# Tuning a nanobody against a Povalibacter surface antigen

The target was a surface antigen from Povalibacter.

Target sequence: MNTRVLLSALAMSTVLLSSGASAAGLGFLKNSPLYYFTQADMKLMNEAARAVLDAPEPHGQREWKNPKTGYSGKVESLGNFRSADGETCRKLKLWNQAKGIESESVFPVCKTEKGDWQLASGKELTKV

Starting nanobody, numbered sequentially along the chain: QVQLVESGGGLVQAGGSLRLSCAASGRTSSIYEMGWFRQAPGKEREFVAAISRSGGDTYYADSVKGRFTISRDNAKNTVYLQMNSLKPEDTAVYYCAALGIGSDSSGLPNILLYWGQGTQVTVSS

Co-folded model of the target and the binder:
């Protein structure tokens, strides 16, 4: 099996496969723990993402857990990158779990001139 | 903020086809992935299909593979679900969903899941 288009996506209904370029994964919405997250879970996840992006170290990480729901996750920066336009970028790896379902996804984000982080999907990013 | 509006639902005989549309408006540049879920009476909402922002990656529930096709028109910020060979088991309210990665007022990332209001699909036998 293979497994290397996405980092381990455990506990989603196991759909792995193939040998396509980037088409082998489950996506973010299919069997996503986010479907079950309450507003409090979403807030904890977003606070962890913000802490990782605010931190100066290029490989920061932060776990979160909601004791009320039992749901949890982890956010990790996979380093500093630069876009072809010169933007400062990071790739965030998010792992989340709820109700026996886990997912793991990588989101490239770049900082605009105004200071906002925006999705950088489809941009070519070079590791710094 | 992102708003999602579905259209294209209706009544159709088994074996027929429908095309659903989901138009996104607002801060659509923040959308990472869009897709469709459905909920039949008395059942939990279930995943149907999703498509990445670039359109290069598509995902389907096993129950609809080969019959349903998701696509997008980026100029219109609209995602389509072409549903062919419809079965009575496809009867449900169909909801559009979008995963967005925008910024809060402080400029930091904010991951959000948006939902439309739903459109009814009824497949008669």
């Amino acid at each position: 099996m293979n497994t290397r288009v996405l980092l381990s996506a455990l506990a989603m209904s196991t759909v792995l496969l193939s040998s396509g370029a980037s088409a082998a994964g489950l996506g973010f919405l299919k069997n996503s723990p986010l479907y079950y997250f309450t507003q409090a879970d979403m807030k904890l996840m977003n606070e962890a993402a913000r802490a990782v992006l605010d931190a100066p170290e290029p490989h920061g990480q932060r776990e979160w857990k909601n004791p009320k729901t039992g749901y949890s996750g982890k956010v990790e920066s996979l380093g500093n990158f630069r876009s072809a336009d010169g933007e400062t970028c990071r790739k965030l790896k998010l792992w989340n779990q709820a109700k026996g379902i886990e997912s793991e996804s990588v989101f490239p984000v770049c900082k605009t001139e105004k200071g906002d982080w925006q999705l950088a999907s489809g941009k070519e990013l070079t590791k710094v | 903020q992102v708003q999602l509006v579905e259209s294209g639902g209706g009544l159709v005989q088994a074996g027929g086809s429908l095309r659903l549309s989901c138009a996104a408006s607002g801060r659509t540049s923040s959308i990472y992935e869009m897709g469709w879920f459905r909920q039949a009476p008395g059942k939990e909402r279930e995943f149907v299909a999703a498509i990445s922002r670039s359109g290069g990656d598509t995902y389907y529930a096993d129950s609809v593979k080969g019959r349903f096709t998701i696509s997008r028109d980026n100029a219109k910020n609209t995602v389509y679900l072409q549903m062919n060979s419809l079965k009575p088991e496809d009867t449900a309210v169909y909801y559009c969903a979008a995963l967005g990665i925008g910024s809060d007022s402080s400029g930091l990332p904010n991951i959000l899941l948006y939902w439309g209001q739903g459109t009814q699909v009824t497949v008669s036998s």

All structures and binding outcomes here were computed, not measured in the lab.

## Step 1: G107T + L113F

In the binder's CDR3 loop, G107 shared a backbone hydrogen bond with target W117, and L113 rested on target L34. The variant's predicted affinity decreased sharply, so the starting design remained the incumbent. No reliable pose emerged to explain the drop, and neither substitution could be blamed alone.

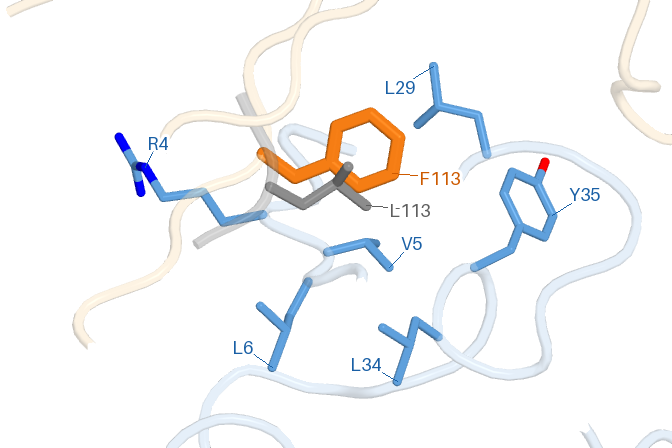
L113F near target L29, L34 and Y35, with the old side chain gray, the new one orange and target residues blue. Here and below, any dashes link polar atoms that lie close in one sampled model; the discussion ignores those that don't recur across predictions.

## Step 2: I101P + P109A

Also in CDR3, I101 touched target F107 and L119, while P109 met target L53 and W117. For this pair, predicted binding was much lower, and both were discarded. The variant could not be placed with confidence. Proline restricts the backbone, so adding one and removing another may have reshaped the loop.

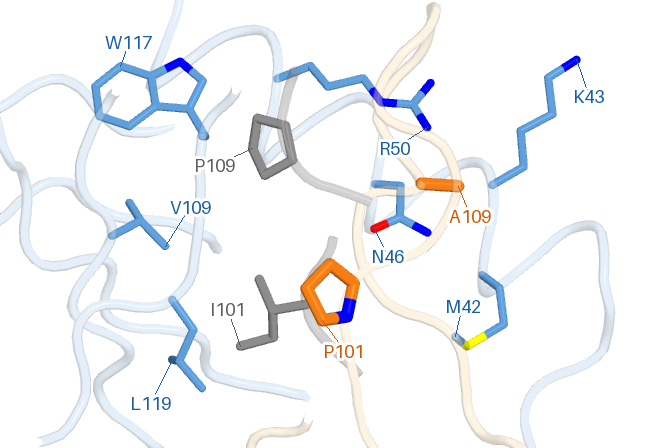
I101P + P109A laid onto the earlier pose, near target R50, V109, W117 and L119.

## Step 3: D57Y

D57, in CDR2, had no consistent contact with the target. The variant was predicted to perform on par with the incumbent and was not kept. Tyrosine found no lasting partner either, which probably explains why trading a charge for a ring mattered so little.

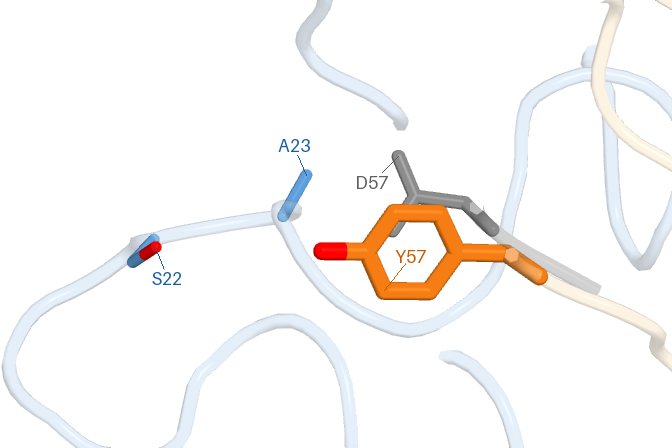
D57Y with target S22 and A23.

## Step 4: L108N

The binder's L108, in CDR3, lay against target R50. With L108N, the binder was expected to stick just as before, and leucine stayed. Asparagine kept the contact and added a hydrogen bond to R50, perhaps only repaying the cost of separating those polar groups from water.

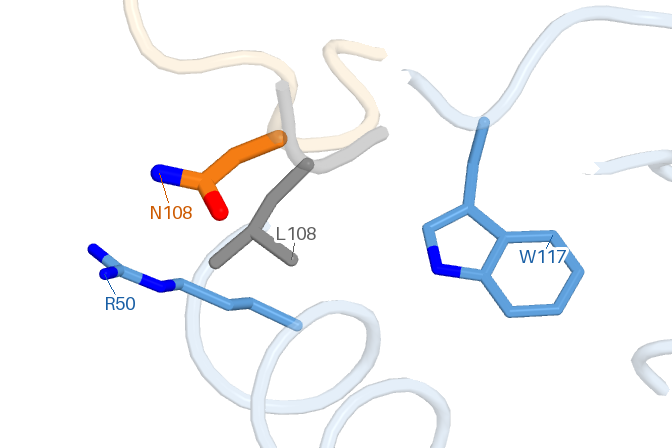
L108N with target R50 and W117.

## Step 5: G107K

This substitution changed only binder G107, the backbone partner of target W117. Afterward, computed affinity was about the same, and glycine was retained. Lysine hydrogen-bonded to the backbone of target K114 and touched G115 and D116, apparently exchanging one interaction for others of similar worth.

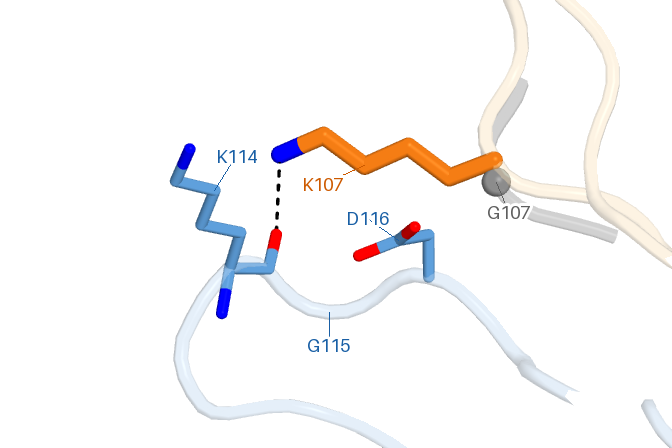
G107K with target K114, G115 and D116.

## Step 6: Y59H + A97V

Y59, in CDR2, lay along target G25, L26 and G27, while A97, at the base of CDR3, grazed target L29. Modelling suggested that the pair left affinity where it was, so neither was adopted.

Histidine touched target G27 and K30 and hydrogen-bonded to the G27 backbone. Valine settled against target L29, but binder F37 lost its contact there. The gains and losses may have cancelled.

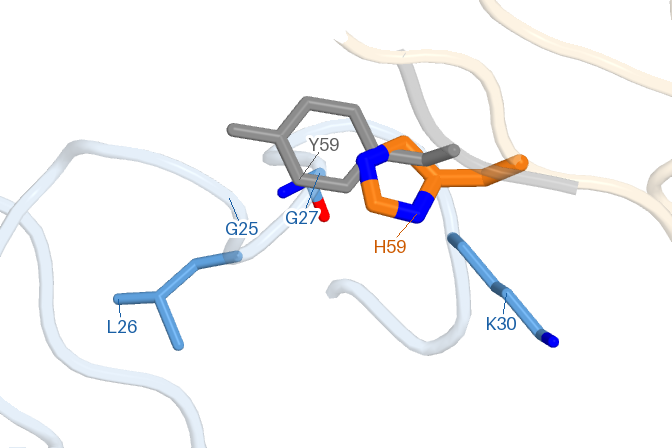
Y59H with target G25, L26, G27 and K30.

## Step 7: L99F + L113W

Both CDR3 leucines met hydrophobic target residues: L99 touched F28 and F107, and L113 touched L34. The variant's predicted affinity increased, and it became the incumbent.

The pose shifted. Phenylalanine kept the old partners and added target L34, while tryptophan spread across target F28, L29, S32, L34 and Y35. Larger rings plausibly covered this greasy patch more fully, though their separate contributions are unknown.

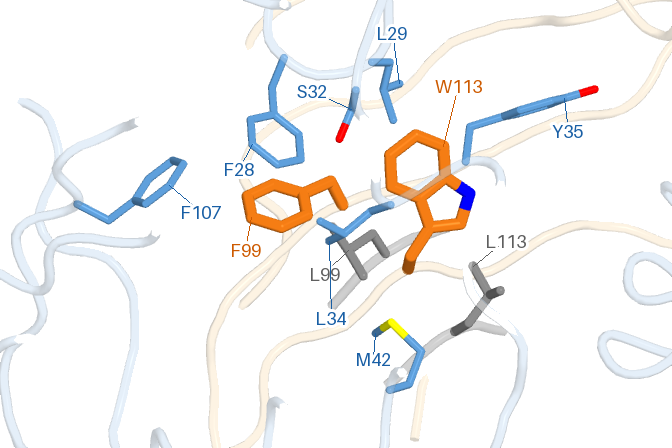
L99F + L113W with target F28, L29, L34, Y35 and F107.

## Step 8: G107Y

In the new incumbent, binder G107 only brushed target G115, D116 and W117. For G107Y, predicted binding was far lower, so glycine stayed.

Tyrosine leaned on target R50 and made a backbone hydrogen bond with W117. The binder moved, and target R50 lost its salt bridge to binder D104 and hydrogen bonds to binder P109 and N110. Lysine had been tolerated in the earlier pose, so the likely problem was this ring disturbing R50, more than a strict need for glycine.

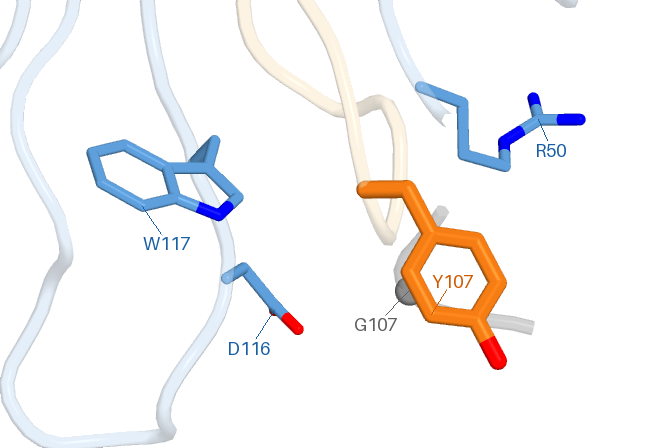
G107Y with target R50, D116 and W117.

## Step 9: I111F

I111, in CDR3, touched target M45 and L94, and its backbone hydrogen-bonded to target N46. The variant was predicted to perform better than the incumbent and replaced it.

Phenylalanine preserved those interactions and extended its packing to target N46, A49, L92 and F107. Contacts elsewhere adjusted too, including a new hydrogen bond from binder R45 to target Y35. The ring probably filled hydrophobic space that isoleucine had left open.

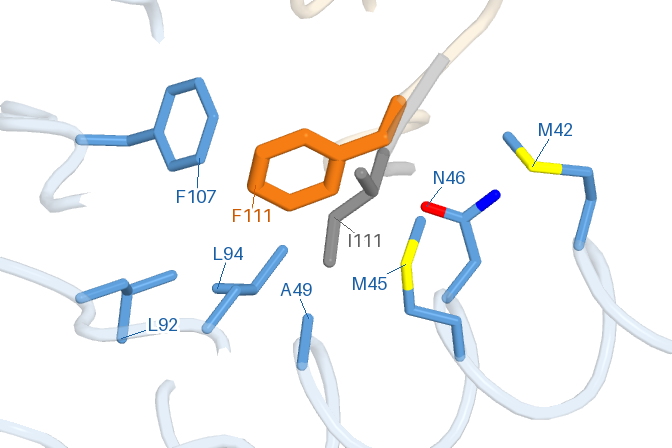
I111F with target M45, N46, A49, L92, L94 and F107.

## Step 10: R27Y

R27, in CDR1, made only glancing contact with target Q118. Put simply, R27Y left the binder predicted to stick about as tightly as before, and it was not kept. Tyrosine rested on Q118 and hydrogen-bonded to it, but this seemingly peripheral contact brought no clear benefit.

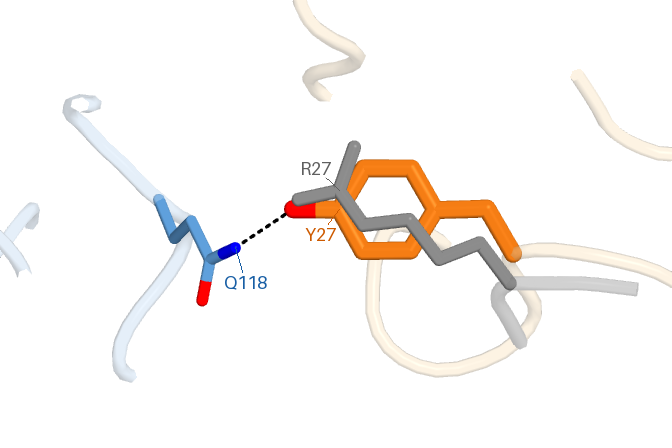
R27Y with target Q118.

## Step 11: Y59W + P109F

Binder Y59 lay on target L26 and G27. Binder P109 touched target R50, L53 and W117, with a backbone hydrogen bond to R50. After Y59W + P109F, modelled affinity was higher, and both were carried forward.

Tryptophan added a hydrogen bond to the backbone of target G25. Phenylalanine kept the R50 bond and the L53 and W117 contacts while reaching target A49, L92 and V109. Together these gains seem to have outweighed two lost contacts, with target M42 and N46, though neither substitution was tested alone.

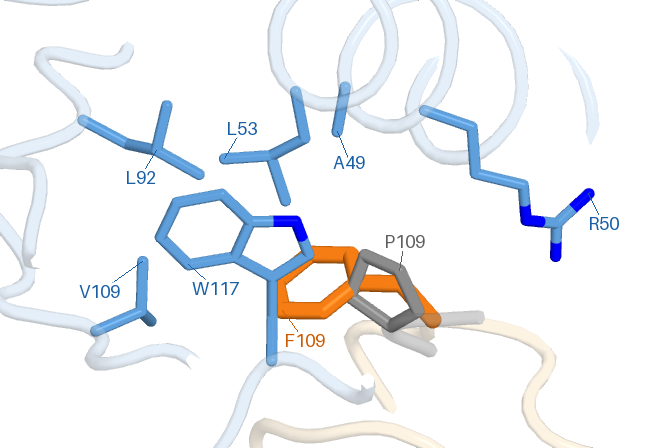
P109F with target A49, R50, L53, L92, V109 and W117.

## Step 12: E33D

E33, in CDR1, nestled against target F28 and L29 and hydrogen-bonded to their backbone. The prediction put affinity far lower with E33D, and glutamate stayed.

Aspartate made no stable contact, the pose shifted, and binder Y32 lost target F28, F107 and L119. With the same charge but one less carbon, aspartate was probably too short to reach the backbone.

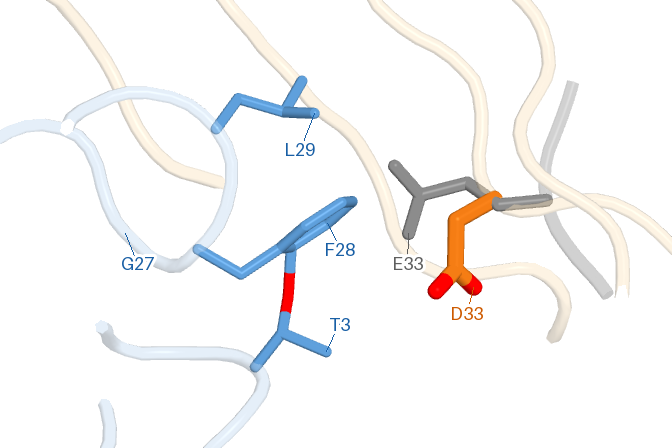
E33D with target G27, F28 and L29.

## Step 13: Y32S + E33L

Binder Y32 contacted target F28, F107 and L119, next to the backbone bonds made by E33. The variant's predicted affinity decreased steeply, and the incumbent stood.

In a shifted pose, serine only skimmed target L119. Leucine still touched target F28 and L29, but its side chain cannot form hydrogen bonds. That fits a need for both reach and polarity at position 33, although losing the neighboring ring may also have mattered.

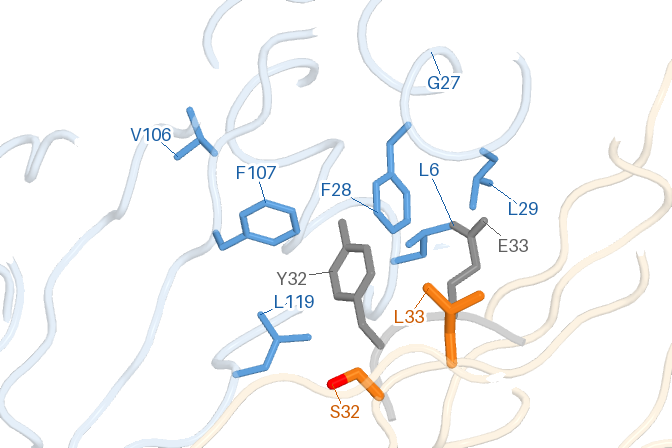
Y32S + E33L with target F28, L29, F107 and L119.

## Step 14: A50V

A50, in CDR2, sat against target L29. For A50V, computed binding was lower, so alanine remained. Valine still touched L29, but binder F37 lost that contact and binder F99 lost target F107. The branched side chain probably crowded an already snug site.

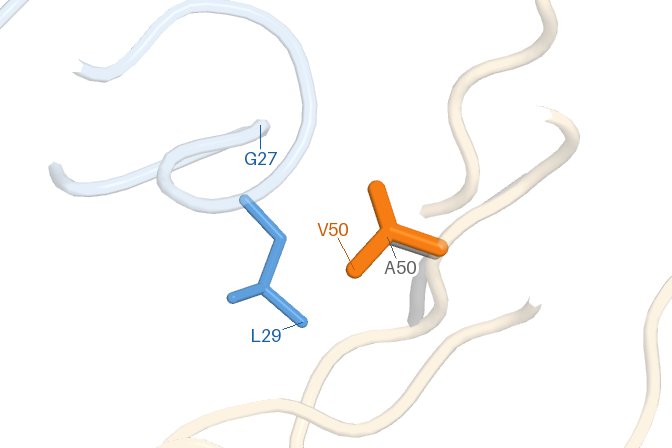
A50V with target G27 and L29.

## Step 15: Y32F + G107N

Binder Y32 rested on target F28, F107 and L119, while binder G107 barely reached target D116. The variant was predicted to perform far worse than the incumbent and was dropped.

The pose changed, leaving phenylalanine without a consistent partner and asparagine just grazing target N46. Binder F37 and R45 lost their interactions with target Y35. The contacts do not reveal whether the missing hydroxyl or the replaced glycine was responsible.

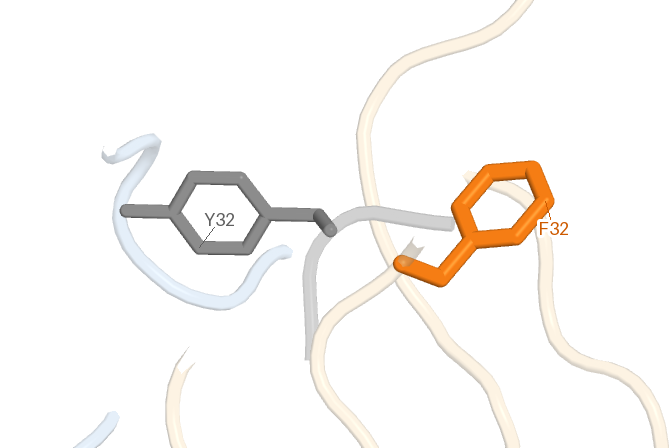
Y32F with the old binder laid onto the new pose, and no target residue close enough to draw.

## The final design

The best design came from step 11 and carried Y59W + L99F + P109F + I111F + L113W. It was predicted to bind far better than the start, with a confidently modelled interface.

Final sequence: QVQLVESGGGLVQAGGSLRLSCAASGRTSSIYEMGWFRQAPGKEREFVAAISRSGGDTWYADSVKGRFTISRDNAKNTVYLQMNSLKPEDTAVYYCAAFGIGSDSSGLFNFLWYWGQGTQVTVSS

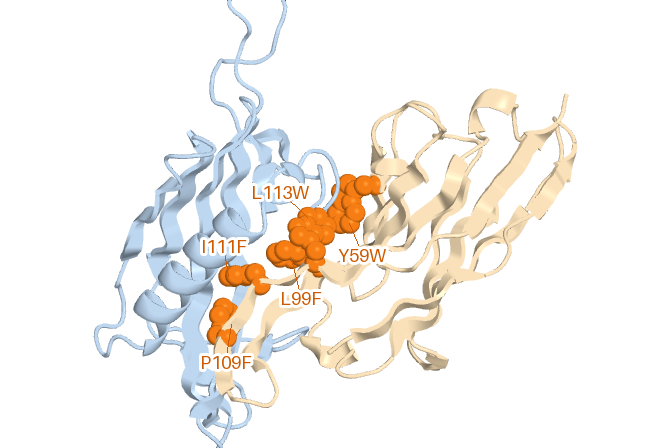
The final complex, with the target pale blue, the binder pale orange and side chains that differ from the start as orange spheres.

## What this target wants

The predictions favor large aromatic side chains where CDR3 already faces hydrophobic surface. Binder F99 and W113 cover the patch around target F28, L34 and Y35, while binder F109 and F111 cover target M45, A49, L53, L92 and L94. In CDR2, W59 lies along target G25 to G27. Of these five, only F111 was tested alone.

They also favor keeping binder E33, long and polar enough to bond to the backbone of target F28 and L29, with Y32 beside it and a small alanine at position 50. Binder I101 supplies further hydrophobic contact with target F107 and L119.

The changes to avoid are shortening binder E33, crowding position 50, and placing tyrosine at position 107, where it appears to disturb the bonds around target R50. Extra hydrogen bonds from binder positions 27 and 108 offered no clear predicted gain.